# Nanobody variants against a luciferase domain-containing protein from Streptosporangiales

Target sequence: MAGMTAWRRTAERHGPYVARAVAEFRSWPALAVSDTRRGPKFAVHGTEILRLSGADEVQVRLTAPAIDRLAPYLRECGQVQACPDRAWVAVQVDAEPDLDLLFALTSVAIKEHVA

Starting nanobody, numbered sequentially along the chain: QVQLVESGGGLVQAGGSLRLSCAASGFNLIGLAVAWFRRAPGKEREFVAAINFIDGDTFYTDSVKGRFTISRDHAKNTVSLQMNSLRPEDTAVYYCATKHFGGEYSYWGQGTRVTVSA

Modelled complex:
Amino acid sequence: MAGMTAWRRTAERHGPYVARAVAEFRSWPALAVSDTRRGPKFAVHGTEILRLSGADEVQVRLTAPAIDRLAPYLRECGQVQACPDRAWVAVQVDAEPDLDLLFALTSVAIKEHVA
Amino acid sequence: QVQLVESGGGLVQAGGSLRLSCAASGFNLIGLAVAWFRRAPGKEREFVAAINFIDGDTFYTDSVKGRFTISRDHAKNTVSLQMNSLRPEDTAVYYCATKHFGGEYSYWGQGTRVTVSA
């Protein structure tokens, strides 16, 4: 074996729940996946909607209108935090219920970006 | 203890209304889809209505559109099914079920019986 690939090195920097989320997202027909030297890129109609921003963190591009609509419910979710870019939220993913929430929010983001 | 508990079933005359409730205890519905299914005597369970708990997006089988309304309450961690203009063919045991991402409905309540008399 010549050594580890760049994608493998990136995957090993993530906690187990983020790694599971990435594996699941690869199976979603609505997400276009591009593998890059810095890791996988997930897009809808050319717009990246997921960022692998930390070992236990995934950022989701919900859009500002969707964040405003969901704000009353998201404020009760301690694992969801605002990002400087107002179209994005950060989701802490270190338990099973966090994966459920991440996938639900990603489903919303997909809907906001399809025509 | 993790539970889904349905309530609100009973006997009602045709044209009447009932409101079913599904309460989750021991877990949070926020990341899940929640659905009502029903099973009439001698028949297989059939889908009635579903809601994505996070955004309130809803789905209905054709035979209940306009008569049934599914809704959720984040504070109470519950889903409700308002059933109006009931017909004898709506007679069934109604089940609440939850679904994880990309999966099938895999966690079920015990059911609540609805009987609609002519």

All structures and binding outcomes were computed predictions, with none measured experimentally.

## Design 1: I54L

I54L changed a CDR2 residue of the starting nanobody, which could not be reliably placed on the target. Predicted binding showed a large gain over the start. L54 sat against the target's helical A104 and L105, suggesting that leucine fitted this nonpolar surface better than its β-branched isomer. This design became the template, the best so far and the basis for further substitutions.

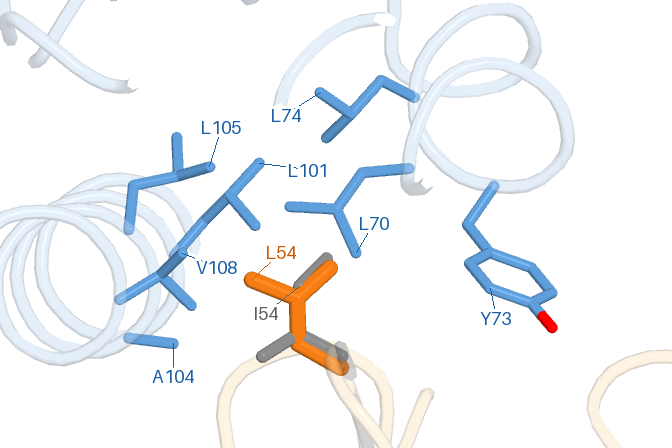
I54L, with the old side chain gray, the new one orange, and target residues including L70, A104 and L105 blue. Only one of the repeated predictions is pictured each time, with dashes for its possible hydrogen bonds; the description keeps to bonds found in a majority of the models.

## Design 2: N52L

N52L replaced a CDR2 asparagine that only grazed target K111. The variant's predicted binding was far weaker than the template's. Leucine also just grazed K111, so the contacts did not explain the loss. N52 was retained.

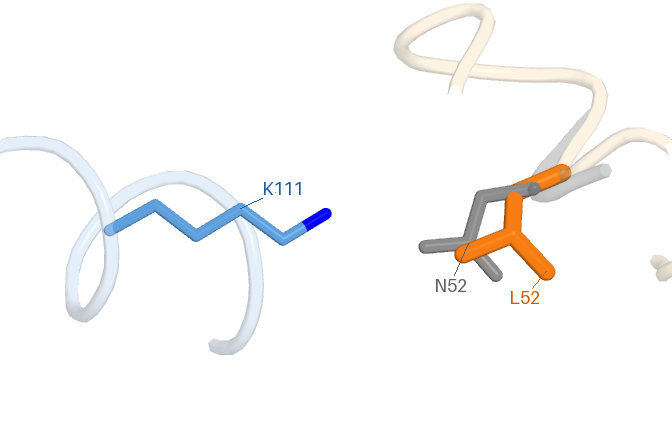
N52L beside target K111.

## Design 3: D55G

D55G removed a CDR2 side chain that rested on target V108 and formed a salt bridge with K111. Relative to the template, it made the modelled interaction far weaker. No reliable binding mode remained, probably because glycine supplied neither the charge nor the packing of aspartate. D55 stayed.

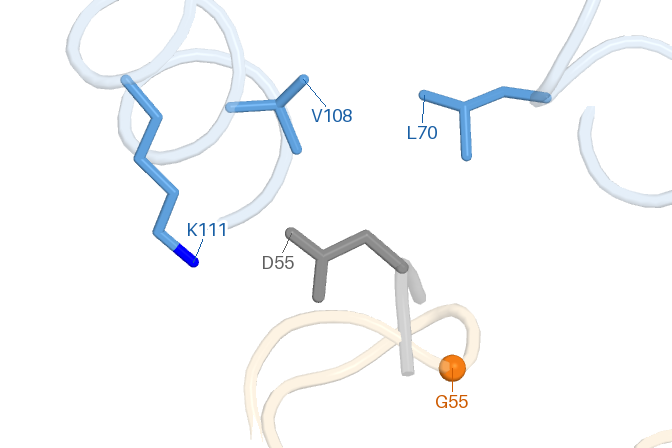
D55G laid onto the template's pose, with target L70, V108 and K111.

## Design 4: G31R

G31R put a long, positive side chain in CDR1, where glycine lightly contacted target D100, L101 and A104. The predicted result was a large loss in binding relative to the template. The nanobody could no longer be placed with confidence. Although target D100 offered an opposite charge, there may have been no room for arginine, and G31 was kept.

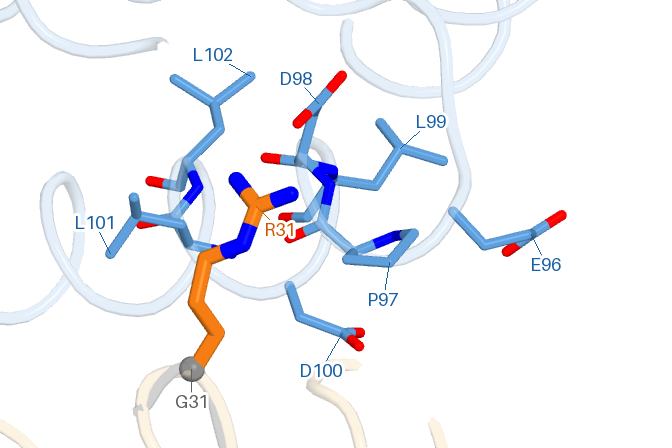
G31R laid onto the template's pose, with target residues E96 through L102.

## Design 5: G31Y and F101Y

G31Y enlarged the CDR1 glycine near target D100, L101 and A104, while F101Y added a hydroxyl to the CDR3 ring lying against target F103 and S107. Computed binding was far weaker than the template's, and both were dropped. The complex had no dependable arrangement. Crowding at binder position 31 or burial of the hydroxyl at 101 could have been responsible.

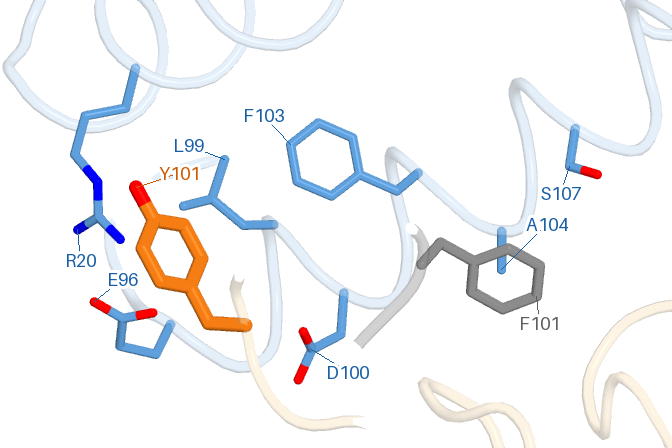
F101Y laid onto the template's pose, with target residues including F103, A104 and S107.

## Design 6: N52A and D57E

In CDR2, N52A shortened the residue that grazed target K111, and D57E lengthened an acid that formed a salt bridge with it. Together they made the predicted interaction stronger, and the pair entered the template. A52 had no persistent target contact, while E57 kept the salt bridge. Glutamate may have reached the lysine more comfortably, or alanine may have suited the loop, but neither was tested alone.

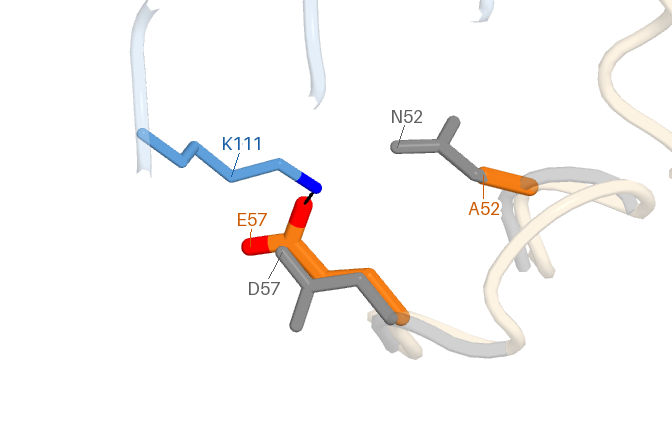
N52A and D57E beside target K111.

## Design 7: A52L

A52L enlarged the CDR2 alanine, which had no lasting contact with the target. Modelled binding showed a large loss against the template, so A52 stayed. Leucine made only a glancing contact with target K111, which did not account for the result. Having fared poorly in place of both asparagine and alanine, it was perhaps too bulky for this part of the loop.

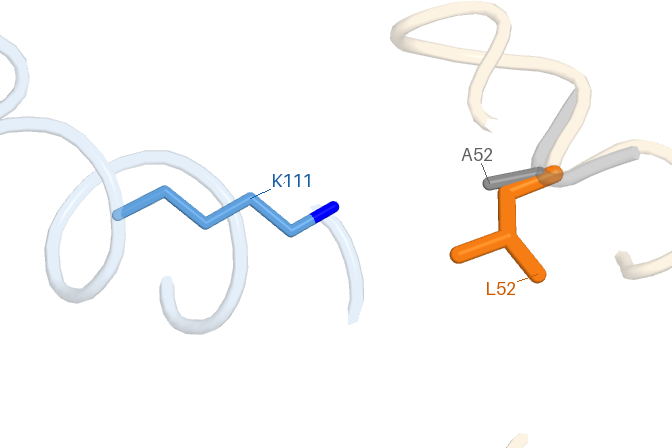
A52L beside target K111.

## Design 8: H100Y and F101K

In CDR3, H100Y replaced a histidine that lay against target D100 and hydrogen-bonded to it, and F101K replaced the ring contacting target W28 and F103. The variant's expected binding was far weaker than the template's, and neither substitution was kept. Its position on the target was uncertain. Putting a charge against aromatic residues was a plausible cost, though the tyrosine could also have contributed.

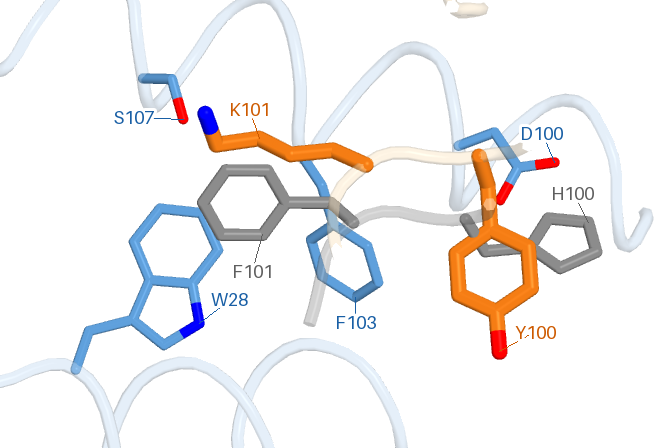
H100Y and F101K with target W28, D100, F103 and S107.

## Design 9: D55M

D55M exchanged the CDR2 acid contacting target V108 and K111 for a flexible, nonpolar residue. Relative to the template, it made the predicted interaction far weaker, and no convincing placement emerged. Methionine could in principle have covered V108 but could not form a salt bridge with K111. Together with D55G, this pointed to a need for the charge, and D55 remained.

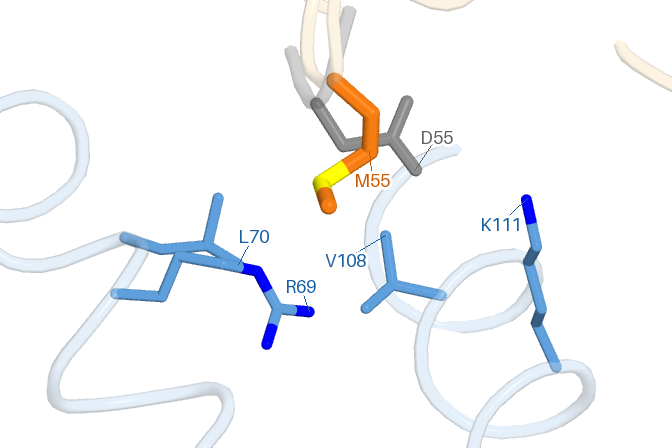
D55M with target R69, L70, V108 and K111.

## Design 10: G31V and L54V

G31V altered the CDR1 glycine skimming target D100, L101 and A104, and L54V shortened the CDR2 leucine seated against target L70, A104 and L105. The outcome was a large predicted loss in binding, leaving the template unchanged. The binding mode was unresolved. Valine might have been too large at position 31, too short at 54, or both.

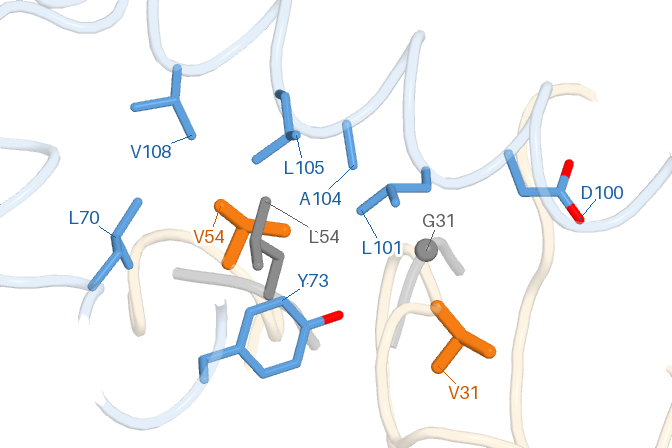
G31V and L54V with target residues including L70, D100, L101, A104 and L105.

## Design 11: G31Y and L54F

G31Y and L54F put aromatic rings at the same two sites, replacing the glycine near target D100, L101 and A104 and the leucine against L70, A104 and L105. Modelled binding was far weaker than the template's, and the pair was discarded. No trustworthy arrangement was found. Every design with a side chain at 31 had lost its placement, so the loss could not be assigned to phenylalanine.

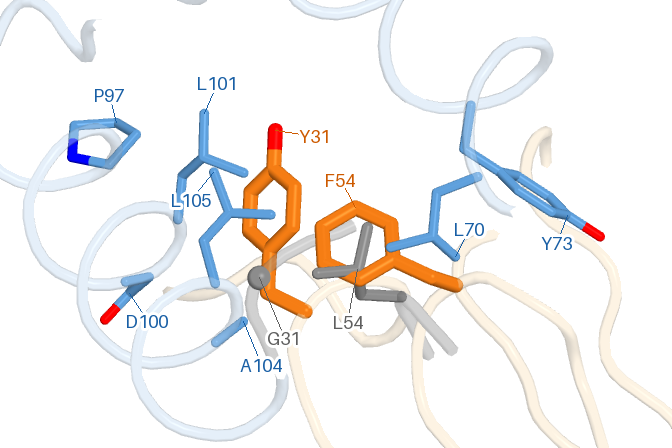
G31Y and L54F with target residues including L70, Y73, D100, L101 and A104.

## Design 12: L54T and G102A

L54T put a small polar residue where CDR2 met target L70, A104 and L105, and G102A added a methyl group to a CDR3 glycine brushing target E24. The pair made the computed interaction far weaker than the template's and was not carried forward. The nanobody had no well-defined position. Threonine probably covered the nonpolar patch poorly, although alanine might also have restricted CDR3.

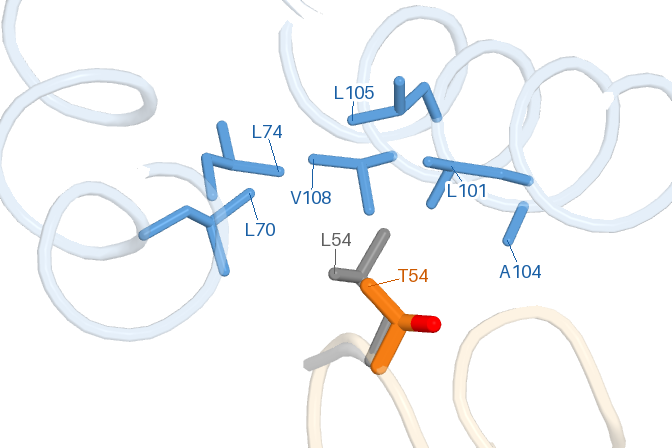
L54T laid onto the template's pose, with target residues including L70, A104 and L105.

## Design 13: H100R

H100R replaced the CDR3 histidine that touched and hydrogen-bonded to target D100. Predicted binding showed a large gain, and this design became the template.

R100 formed salt bridges with target E96 and D100, hydrogen-bonded to the E96 backbone, and lay along L99, D100 and F103. Binder F101 gained contact with target A104 and lost its packing against W28. Arginine's reach and positive charge likely suited the two acids well enough to outweigh the like charge of nearby target R20.

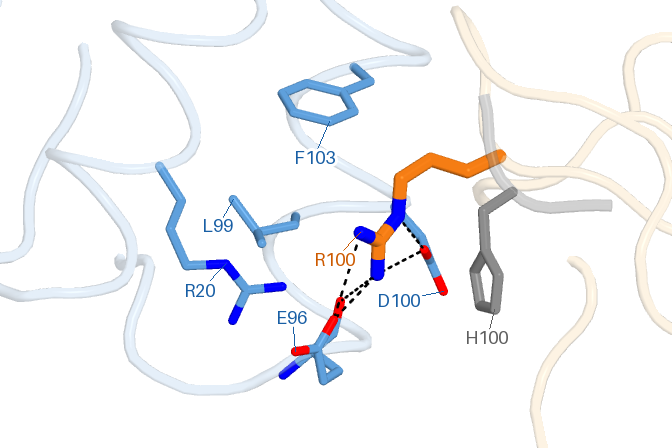
H100R with target R20, E96, L99, D100 and F103.

## Design 14: I30W and F101N

I30W enlarged a CDR1 residue in light contact with target Y73, C77 and L101, while F101N removed the CDR3 ring resting on target F103, A104 and S107. The variant's predicted binding was far weaker than the template's, and both were dropped. It could not be reliably positioned. Lost aromatic packing was a likely cause, but crowding by tryptophan could not be excluded.

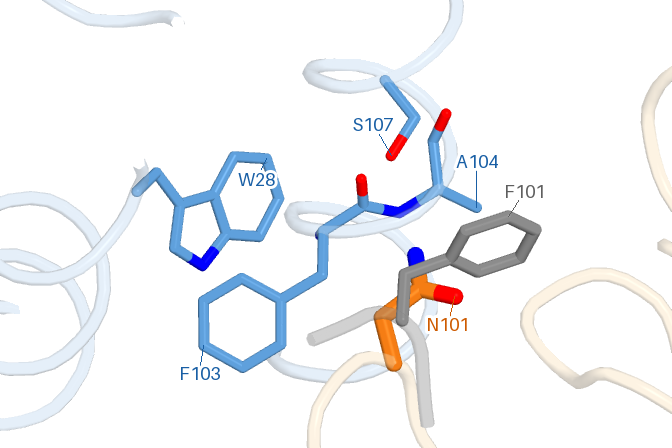
F101N with target W28, F103, A104 and S107.

## Design 15: R100F

R100F replaced the CDR3 arginine that bridged target E96 and D100 with an uncharged ring. Relative to the template, it made the modelled interaction far weaker. The nanobody adopted a different pose, with its F100 against target W28, F103 and S107. These contacts apparently did not make up for the lost salt bridges and hydrogen bond, and R100 was retained.

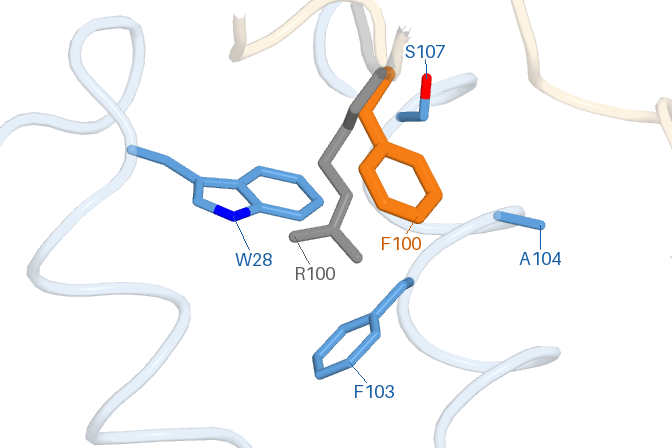
R100F with target W28, F103, A104 and S107, the template laid onto the new pose.

## Design 16: L54Y

L54Y introduced a larger, hydroxyl-bearing ring where the CDR2 leucine met target L70, A104 and L105. The result was a predicted loss in binding relative to the template, so L54 stayed. In a different pose, Y54 lay against target V108, K111 and E112 and hydrogen-bonded to E112. Tyrosine probably fitted the leucine's site poorly, with the more polar alternative offering only partial compensation.

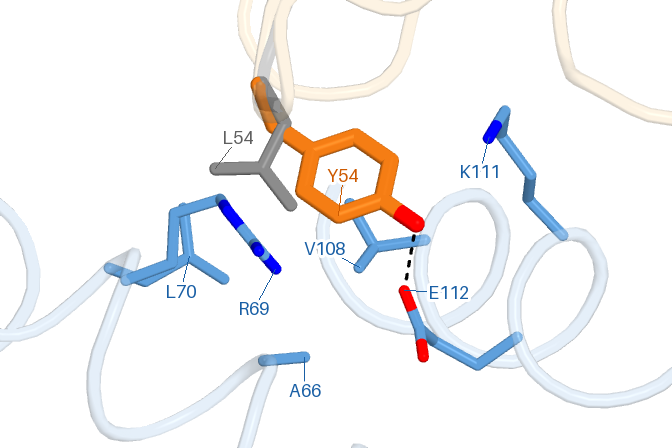
L54Y with target residues including V108, K111 and E112, the template laid onto the new pose.

## Design 17: I30L and G102L

I30L changed the CDR1 residue grazing target Y73, C77 and L101, and G102L changed the CDR3 glycine grazing target E24 and W28. Computed binding was far weaker than the template's, and neither was kept.

L30 settled against target Y73 and L101, binder L102 met target E24 and F103, and binder F101 regained target W28. However, binder E57 lost its packing with target K111, as did binder R100 with target L99 and F103. The added contacts may have displaced more valuable ones, though the two substitutions' effects could not be separated.

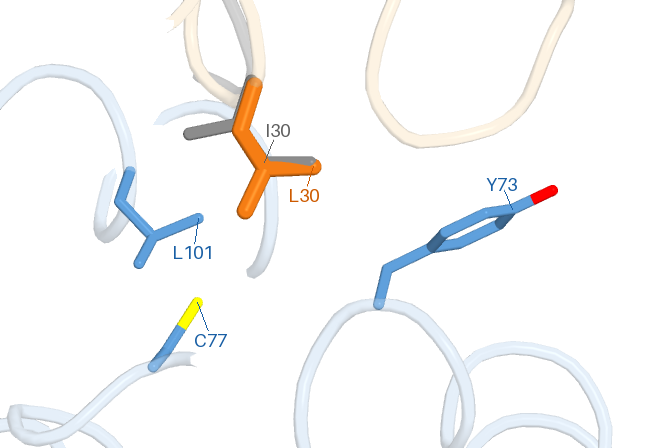
I30L with target Y73, C77 and L101.

## Design 18: I30S

I30S put a small polar residue in place of the CDR1 isoleucine near target Y73, C77 and L101. Relative to the template, it made the predicted interaction far weaker, and I30 remained.

The pose shifted, with S30 contacting target E76 and C77 and hydrogen-bonding to the E76 backbone. Binder F27, L32 and F53 gained contacts with target P97, L101 and D100, respectively. Meanwhile, binder L54 lost target L70, and D55 lost both V108 and its K111 salt bridge. Despite its light contacts, isoleucine may have helped keep CDR2 aligned on the target.

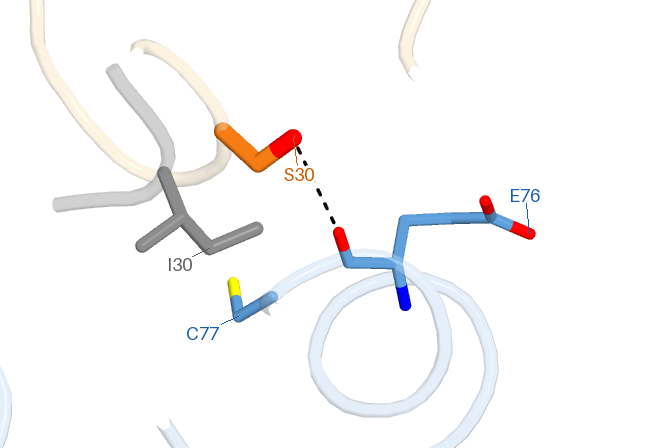
I30S with target E76 and C77, the template laid onto the new pose.

## Design 19: E57V

E57V removed the CDR2 glutamate that lay against target K111 and paired with its charge. Predicted binding showed a loss against the template, so E57 was kept. Valine only brushed the lysine, and the missing salt bridge was the likely cost. The loss was milder than those at binder position 55, suggesting that E57 was the less critical acid.

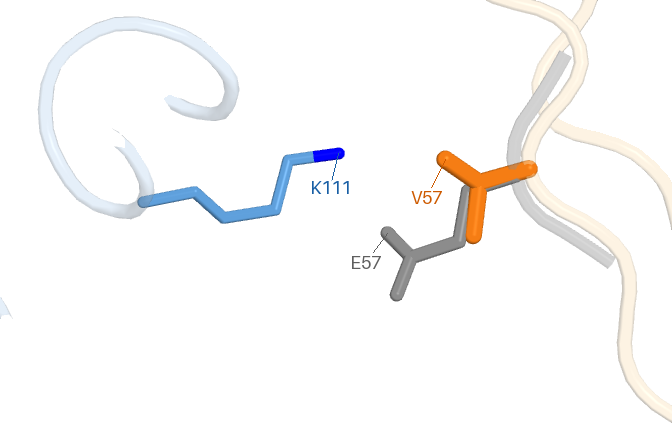
E57V beside target K111.

## The design carrying N52A, I54L, D57E and H100R

Design 13 ranked best overall, with far stronger predicted binding than the start and a confidently modelled interface.

Final sequence: QVQLVESGGGLVQAGGSLRLSCAASGFNLIGLAVAWFRRAPGKEREFVAAIAFLDGETFYTDSVKGRFTISRDHAKNTVSLQMNSLRPEDTAVYYCATKRFGGEYSYWGQGTRVTVSA

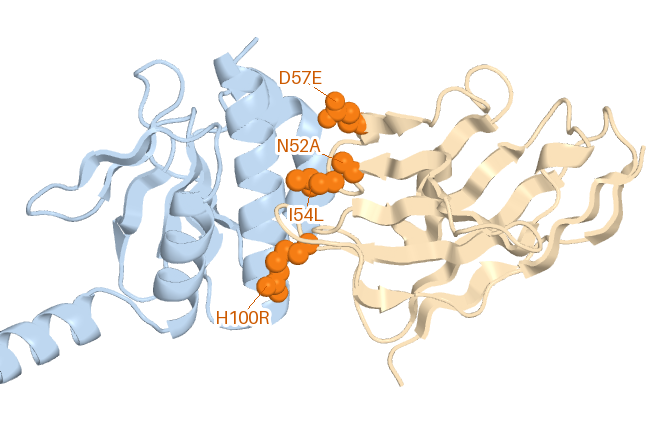
The whole final complex, with the target pale blue, the nanobody pale orange, and side chains differing from the start as orange spheres.

## What the predictions favored

Binder positions 54, 55 and 57 in CDR2 and 100 and 101 in CDR3 carried the interface on a largely helical target surface. CDR1 L32 added a contact with target D100, and framework H74 one with target Y73.

In CDR2, the predictions favored leucine at 54 for target L70, A104 and L105, ahead of both isoleucine and tyrosine. They also favored acids at 55 and 57 to pair with target K111. In CDR3, they favored arginine at 100, long enough to bridge target E96 and D100. Phenylalanine at 101 covered target F103, A104 and S107, and every design replacing it fared poorly, though each carried a second substitution.

The clearest things to avoid were uncharged residues at binder positions 55 and 57, phenylalanine at 100, leucine at 52 and serine at 30. Glycine looked safest at 31 and, less certainly, at 102, which was never changed alone. Overall, the predictions favored preserving the nonpolar fit and the salt bridges on either side of it over adding contacts that disturbed them.